User: The target is the tail completion protein gp17 from Bacillaceae.
Target sequence: MKHIMTAIYQVIDNAHSYKTYQGRASQNGAFPYVVYKLFPVDPTESGRDDYTLEISCWDKGEGTSHGTVVEIAEQVRQSLLDFRLLDEHNLIVATRPSVGYVPDPDELIKRYDVTTTLLTYRR
Starting nanobody, numbered sequentially along the chain: QVQLVESGGGLVQAGDSLRLACAASGIILYFYLTGWFRQAPGKEREYIARIGYMDRNIYYADSVKGRYTISRDNAKNTAYLQMNSLKPEDTANYYCAAGKFNKSGMREEDYQYWGQGTQVTVSS

Computed backbone of the complex, before any changes:
Amino acid sequence: MKHIMTAIYQVIDNAHSYKTYQGRASQNGAFPYVVYKLFPVDPTESGRDDYTLEISCWDKGEGTSHGTVVEIAEQVRQSLLDFRLLDEHNLIVATRPSVGYVPDPDELIKRYDVTTTLLTYRR
Amino acid sequence: QVQLVESGGGLVQAGDSLRLACAASGIILYFYLTGWFRQAPGKEREYIARIGYMDRNIYYADSVKGRYTISRDNAKNTAYLQMNSLKPEDTANYYCAAGKFNKSGMREEDYQYWGQGTQVTVSS
């Protein structure tokens, strides 16, 4: 878990020019920013460890309607296309990511989510 | 703390081959744009080669194309520059750099992390 979190932070943070947070943004964090969360998926019969990766891209303000947050989400989506990480102990692959607009009661808040499943195979 | 450390430089003769290595710590090079630059005495630093995110999109400057090969060994978190058919004009301090993947990789400003360099001297 800890090693996959470190790798995923670098993947996401490298994809865009803004701040990347694990779990939640700091209260003083400036828009735009990206937050990611990993959730274990209950085991199936495969013995493979699966994780849902949810990545929320946030922006605020009238001057940047949806253009900036959409660009961030696209950059993050591209970083996950055909993603494959092979190290000494694990193979990690991502399923094809999906991107979706998430409406907010505050019309100034712009949010797009990028979602994938990380499939972790022990070697 | 991110560190890039070049090695493998030295004195060689024209026509020789040499392999430079760039060992990284604090980042996983596989996720970064990785480039090689060089600076000859009295000249500006020049772009040589770059390899992208997940080993994608490898490009070379015209001056070294066909003679140099960039690669990475992700298990060792190390990038390499294989230099063949070396000429005295290849004499320079060689630098490894890493940057965010969505850049062309041909300009110094595309890279956020730099090594201190390794000297290659090619005698005739």

Reply: All structures and binding effects discussed here are model predictions, not experimental measurements.

User: What does K100→L in the nanobody's CDR3 do?

Reply: It is predicted to weaken binding sharply. K100 hydrogen-bonds to the backbone of target D13 and H16 and rests against target N14. Leucine's side chain cannot donate hydrogen bonds, which may be why the mutant has no reliable placement on the target. The starting design remains the reference, the best so far.

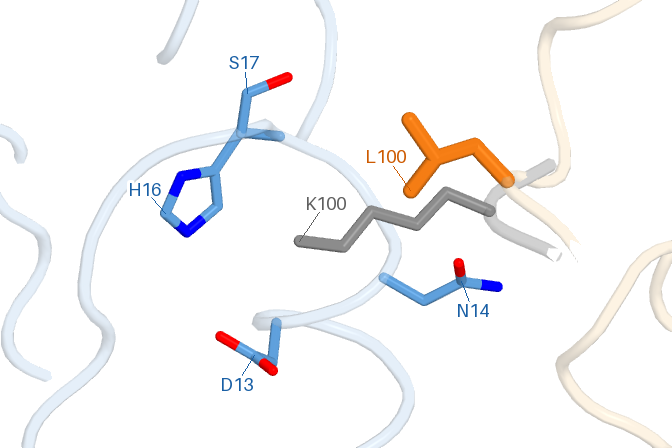
K100→L near target D13, N14, H16 and S17, with the old side chain gray, the new one orange and target residues blue. These views use one predicted model apiece and draw its polar contacts as dashes; some don't hold up in repeat predictions, and the text doesn't count them.

User: And M54→F in CDR2?

Reply: Computed binding goes down steeply. M54 lies against target F83, and with phenylalanine the model cannot settle on a binding mode. Both are hydrophobic, so the problem may be shape: methionine bends to fit where a rigid ring cannot.

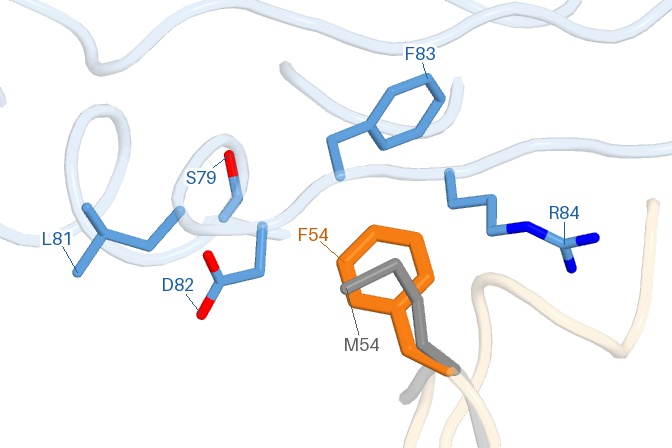
M54→F, overlaid on the reference pose, near target S79 and L81 to R84.

User: What about F31→M, Y53→W, R56→K and F101→T together?

Reply: The set is predicted to destabilize the complex greatly, leaving its geometry uncertain. In the reference, CDR1's F31 covers target A7, V11, F83 and L85, while CDR3's F101 meets target N14, A15 and S79. In CDR2, Y53 and R56 hydrogen-bond to the backbone of target S79 and L81, respectively. No single swap can be blamed.

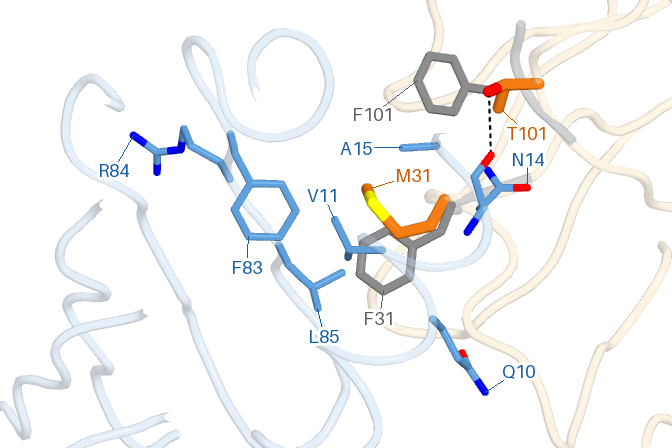
F31→M and F101→T near target V11, N14, A15 and F83.

User: How do Y30→V, Y53→N, K100→E and F101→W fare?

Reply: Computed binding falls a long way, with no dependable docking. Valine cannot make the hydrogen bond from CDR1's Y30 to the backbone of target R84, and glutamate reverses K100's charge. Both residues touching target S79 also change size, so the causes cannot be separated.

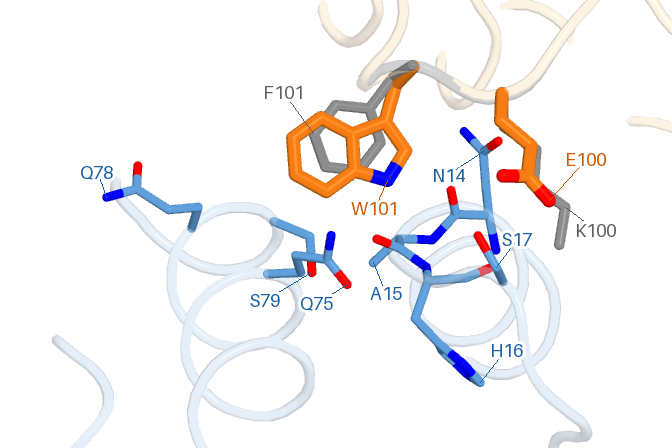
F101→W and K100→E, overlaid on the reference pose, near target N14 to S17 and S79.

User: What happens with R56→Y?

Reply: This swap is predicted to weaken binding severely, and the nanobody's position becomes unclear. R56 hydrogen-bonds to the backbone of target L81. Tyrosine is uncharged and stiffer, so it may be unable to reach that loop in the same way.

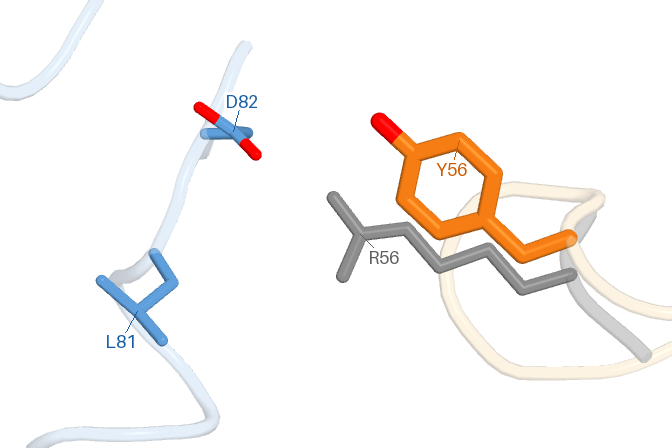
R56→Y beside target L81 and D82.

User: And I27→T, F31→R, R56→Y and K100→T?

Reply: Computed binding drops heavily, with no credible arrangement of the complex. R56→Y already does that alone, so the other swaps are hard to judge. Arginine brings a charge to the hydrophobic patch under F31, threonine lacks K100's reach, and I27 only grazes target Q10.

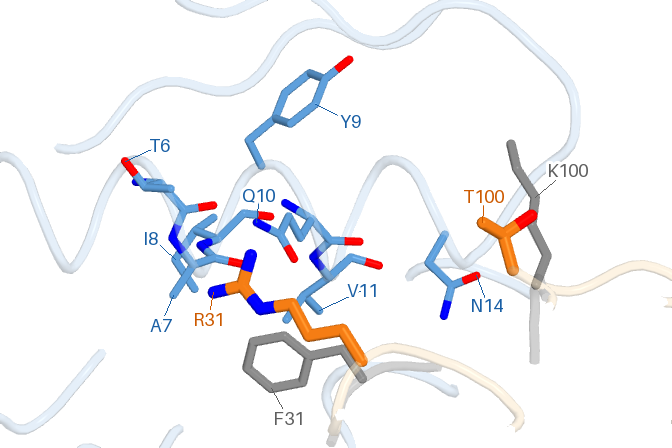
F31→R and K100→T, overlaid on the reference pose, near target T6 to V11 and N14.

User: What does Y30→G do?

Reply: It is predicted to destabilize the complex, though less than the earlier mutants. Y30 leans on target L85 and hydrogen-bonds to the backbone of target R84. Glycine removes the side chain and adds flexibility, either of which could explain why the placement turns uncertain.

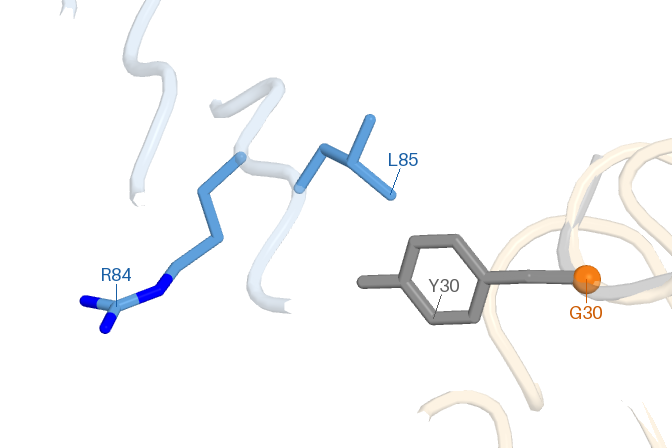
Y30→G beside target R84 and L85.

User: And I27→S in CDR1?

Reply: Computed binding goes down, and the docking is no longer trustworthy. I27 merely brushes target Q10, so its contacts don't explain this. It may help shape the loop for its neighbor I28, which touches target A7 and Q10.

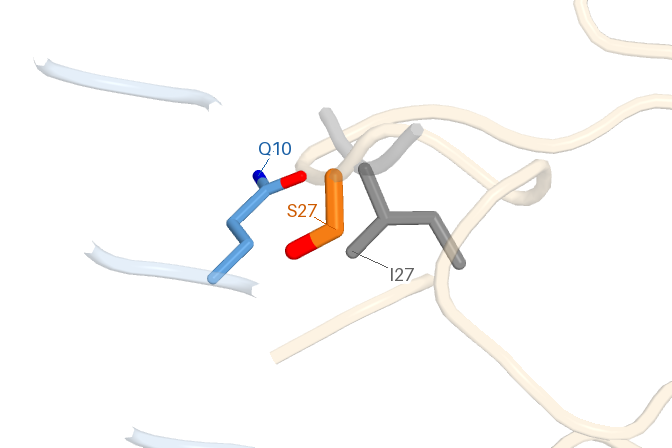
I27→S beside target Q10.

User: What about G26→S, Y32→L, R56→Y and F101→I?

Reply: Together they are predicted to weaken binding greatly, with no clear bound arrangement. G26 only skims target Q10, but Y32 and F101 both press against target N14, and both lose their rings. With R56→Y present too, the cost of that loss is unknown.

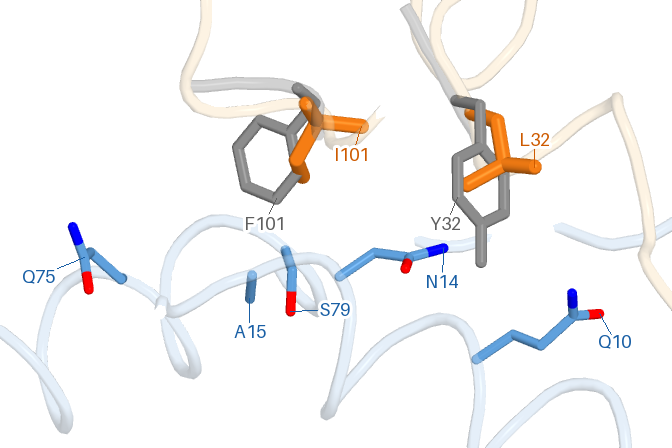
F101→I and Y32→L near target Q10, N14, A15 and S79.

User: How does F31→G fare?

Reply: Computed binding plunges, and the model cannot place the nanobody reliably. Glycine could still offer F31's backbone hydrogen bond to target N14, but has nothing to cover target A7, V11, F83 and L85. That hydrophobic patch probably needs filling.

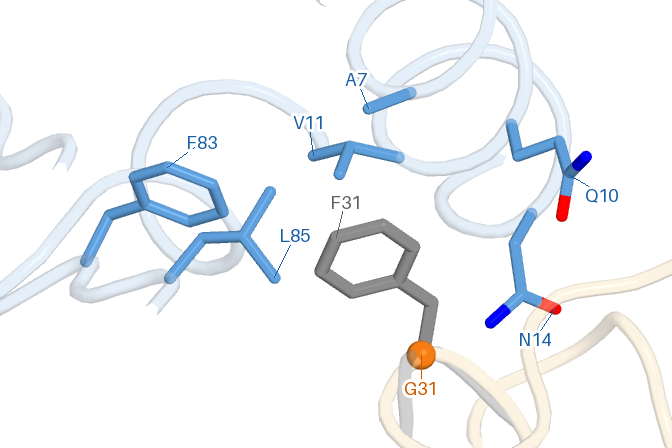
F31→G, overlaid on the reference pose, near target A7, V11, N14, F83 and L85.

User: And G99→L in CDR3?

Reply: It is predicted to destabilize the complex severely, leaving no well-defined binding mode. G99 makes only glancing contact with target N14, so the cause may lie within the nanobody. Glycine allows tight spacing and backbone angles that other residues resist.

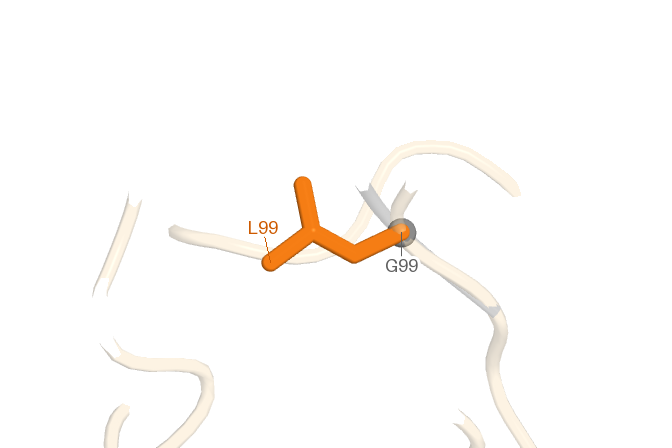
G99→L, overlaid on the reference pose, with no target residue close enough to draw.

User: What does F31→L do?

Reply: It is predicted to strengthen binding, and this mutant becomes the reference. L31 keeps F31's contacts with target A7, V11 and F83 and its backbone hydrogen bond to N14, but no longer reaches L85. The contacts alone don't explain the gain. Leucine may fill the hydrophobic patch more comfortably than the larger ring.

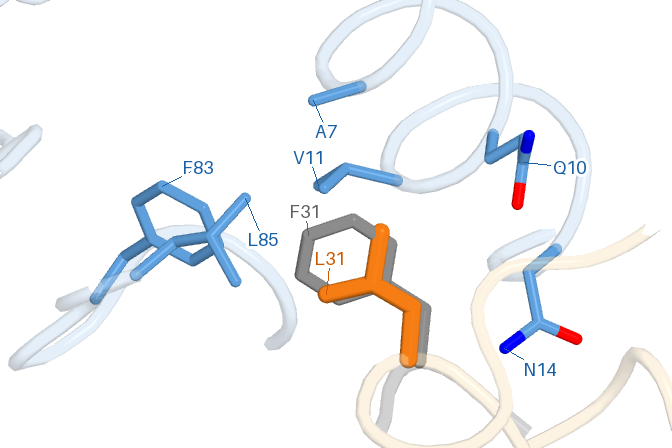
F31→L near target A7, V11, N14, F83 and L85.

User: With L31 in place, what about G99→E?

Reply: Computed binding goes down sharply, and the docking becomes doubtful. G99 has no lasting target contact in this reference. Since hydrophobic and charged replacements both fare badly, CDR3 probably needs glycine's small size or backbone freedom here.

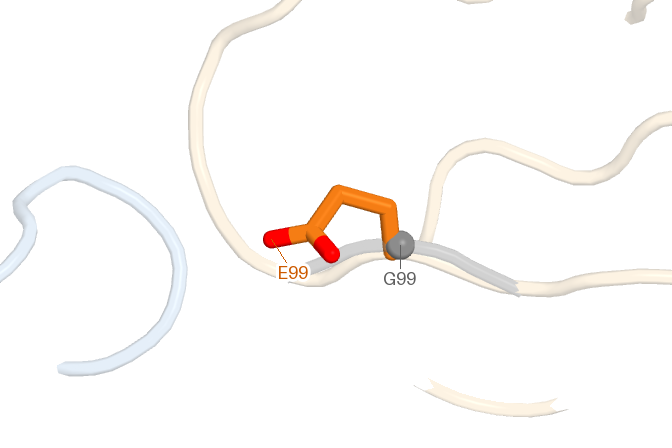
G99→E, overlaid on the reference pose, with no target residue close enough to draw.

User: And Y53→H, R56→M, G99→H and K100→Y?

Reply: The combination is predicted to weaken binding drastically, with no convincing placement. In the reference, Y53 meets target S79 and F83, R56 hydrogen-bonds to the backbone of target L81 and D82, and K100 touches target N14. Methionine cannot replace those hydrogen bonds, and the sensitive G99 is lost too, but neither effect is isolated.

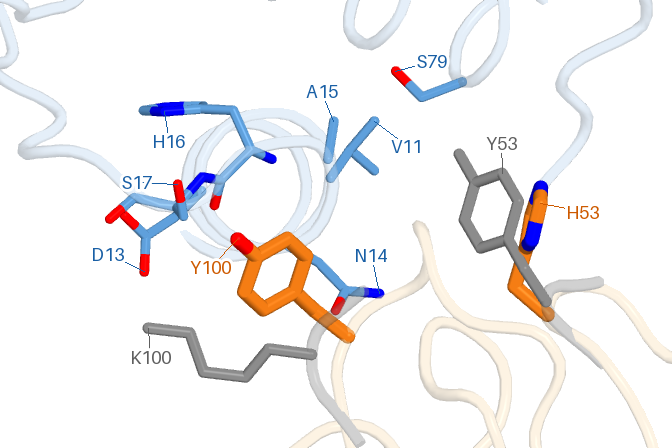
K100→Y and Y53→H, overlaid on the reference pose, near target V11, D13 to S17 and S79.

User: How does Y53→E fare?

Reply: Computed binding falls steeply, and the complex loses its defined geometry. Y53 lies against target S79 and F83 while hydrogen-bonding to the S79 backbone. Glutamate is shorter, charged and normally unable to donate that bond, so it seems to suit neither role.

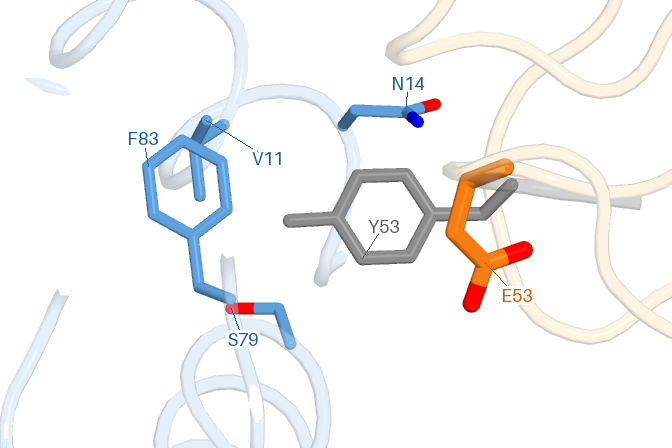
Y53→E near target V11, N14, S79 and F83.

User: What about Y30→N?

Reply: It is predicted to destabilize the complex. The hydrogen bond to the backbone of target R84 disappears, and N30 only brushes target L85. Asparagine can form hydrogen bonds, but is probably too short to make this one.

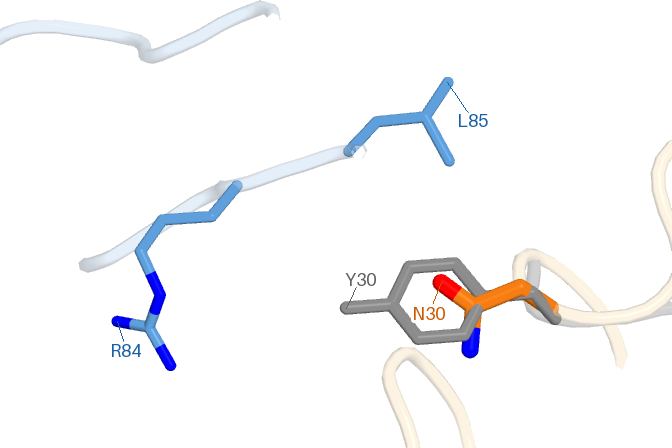
Y30→N beside target R84 and L85.

User: And N102→H, K103→R, M106→R and R107→V in CDR3?

Reply: Computed binding goes up greatly, making this mutant the reference. N102 only grazes target N14, whereas H102 forms a backbone-to-backbone hydrogen bond with it. H102 also lies along target A15, H16 and S17 and hydrogen-bonds to the H16 backbone, while the nanobody's F101 gains contact with target V11.

Histidine's flat, polar ring plausibly suits this junction of helix and loop. The other three positions make no sustained target contact before or after, but they could shape CDR3, so the gain belongs to the set.

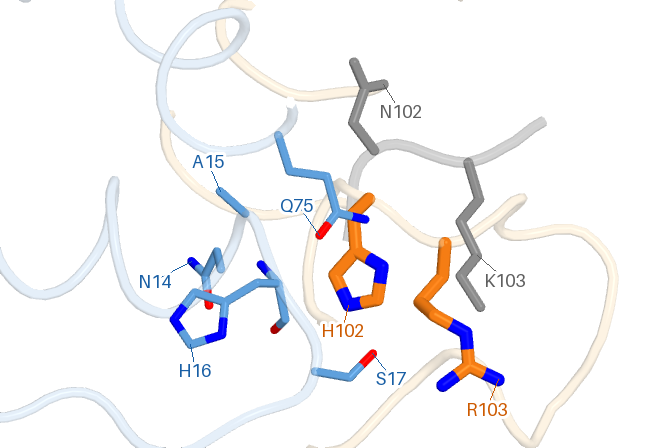
N102→H and K103→R near target N14 to S17 and Q75.

User: What does Y30→N do in this reference?

Reply: Here it is predicted to weaken binding greatly. Again the hydrogen bond to target R84 goes, and contact with L85 fades. The nanobody's Y53 and F101 also lose target V11, and K100 loses its hydrogen bond to the backbone of target H16. This suggests that Y30 helps seat the whole nanobody.

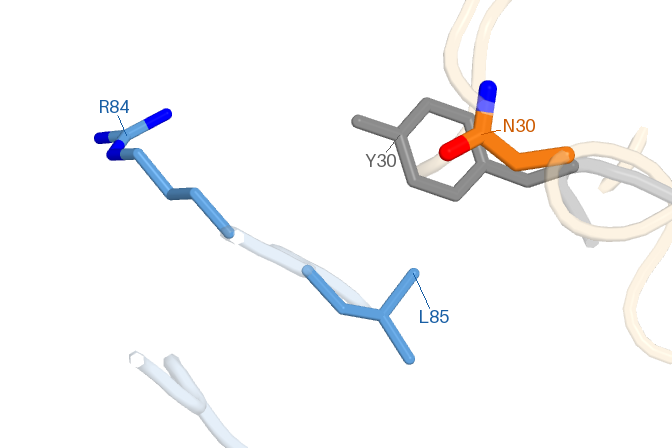
Y30→N in the H102 background, beside target R84 and L85.

User: Which design is best overall?

Reply: The one carrying F31→L, N102→H, K103→R, M106→R and R107→V. It is predicted to bind far more strongly than the start, with a confidently modelled interface.
Final sequence: QVQLVESGGGLVQAGDSLRLACAASGIILYLYLTGWFRQAPGKEREYIARIGYMDRNIYYADSVKGRYTISRDNAKNTAYLQMNSLKPEDTANYYCAAGKFHRSGRVEEDYQYWGQGTQVTVSS

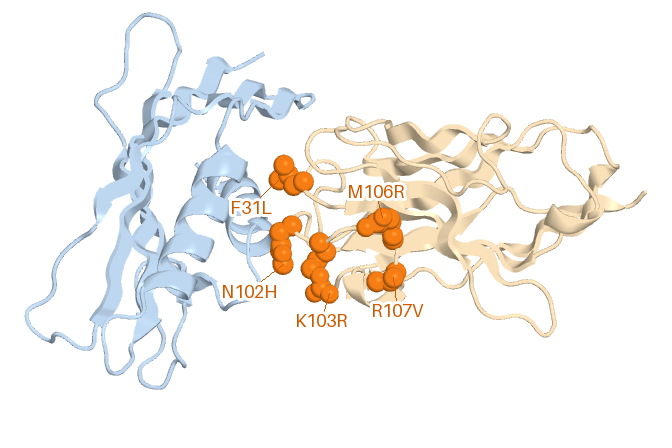
The final complex, with the target pale blue, the nanobody pale orange and side chains that differ from the start as orange spheres.

User: What does this target want from a binder?

Reply: The predictions favor hydrophobic cover for target A7, V11 and F83, supplied by the nanobody's I28, L31 and flexible M54. At position 31, leucine does better than phenylalanine, and glycine much worse.

They also favor side chains that reach exposed target backbone with hydrogen bonds: Y30 to R84, Y53 to S79, and K100 and H102 to H16. Target N14 is a hub, held by the backbones of the nanobody's L31, F101 and H102 and flanked by Y32 and K100. H102 is supported only together with its three companion swaps.

The predictions argue against shortening Y30, a ring at 54, glutamate at 53 and leucine at 100. Tyrosine at 56 is disfavored too, although R56 is not among the final design's main contacts. Finally, they favor keeping I27 and G99, which hardly meet the target but may hold the binding loops in shape.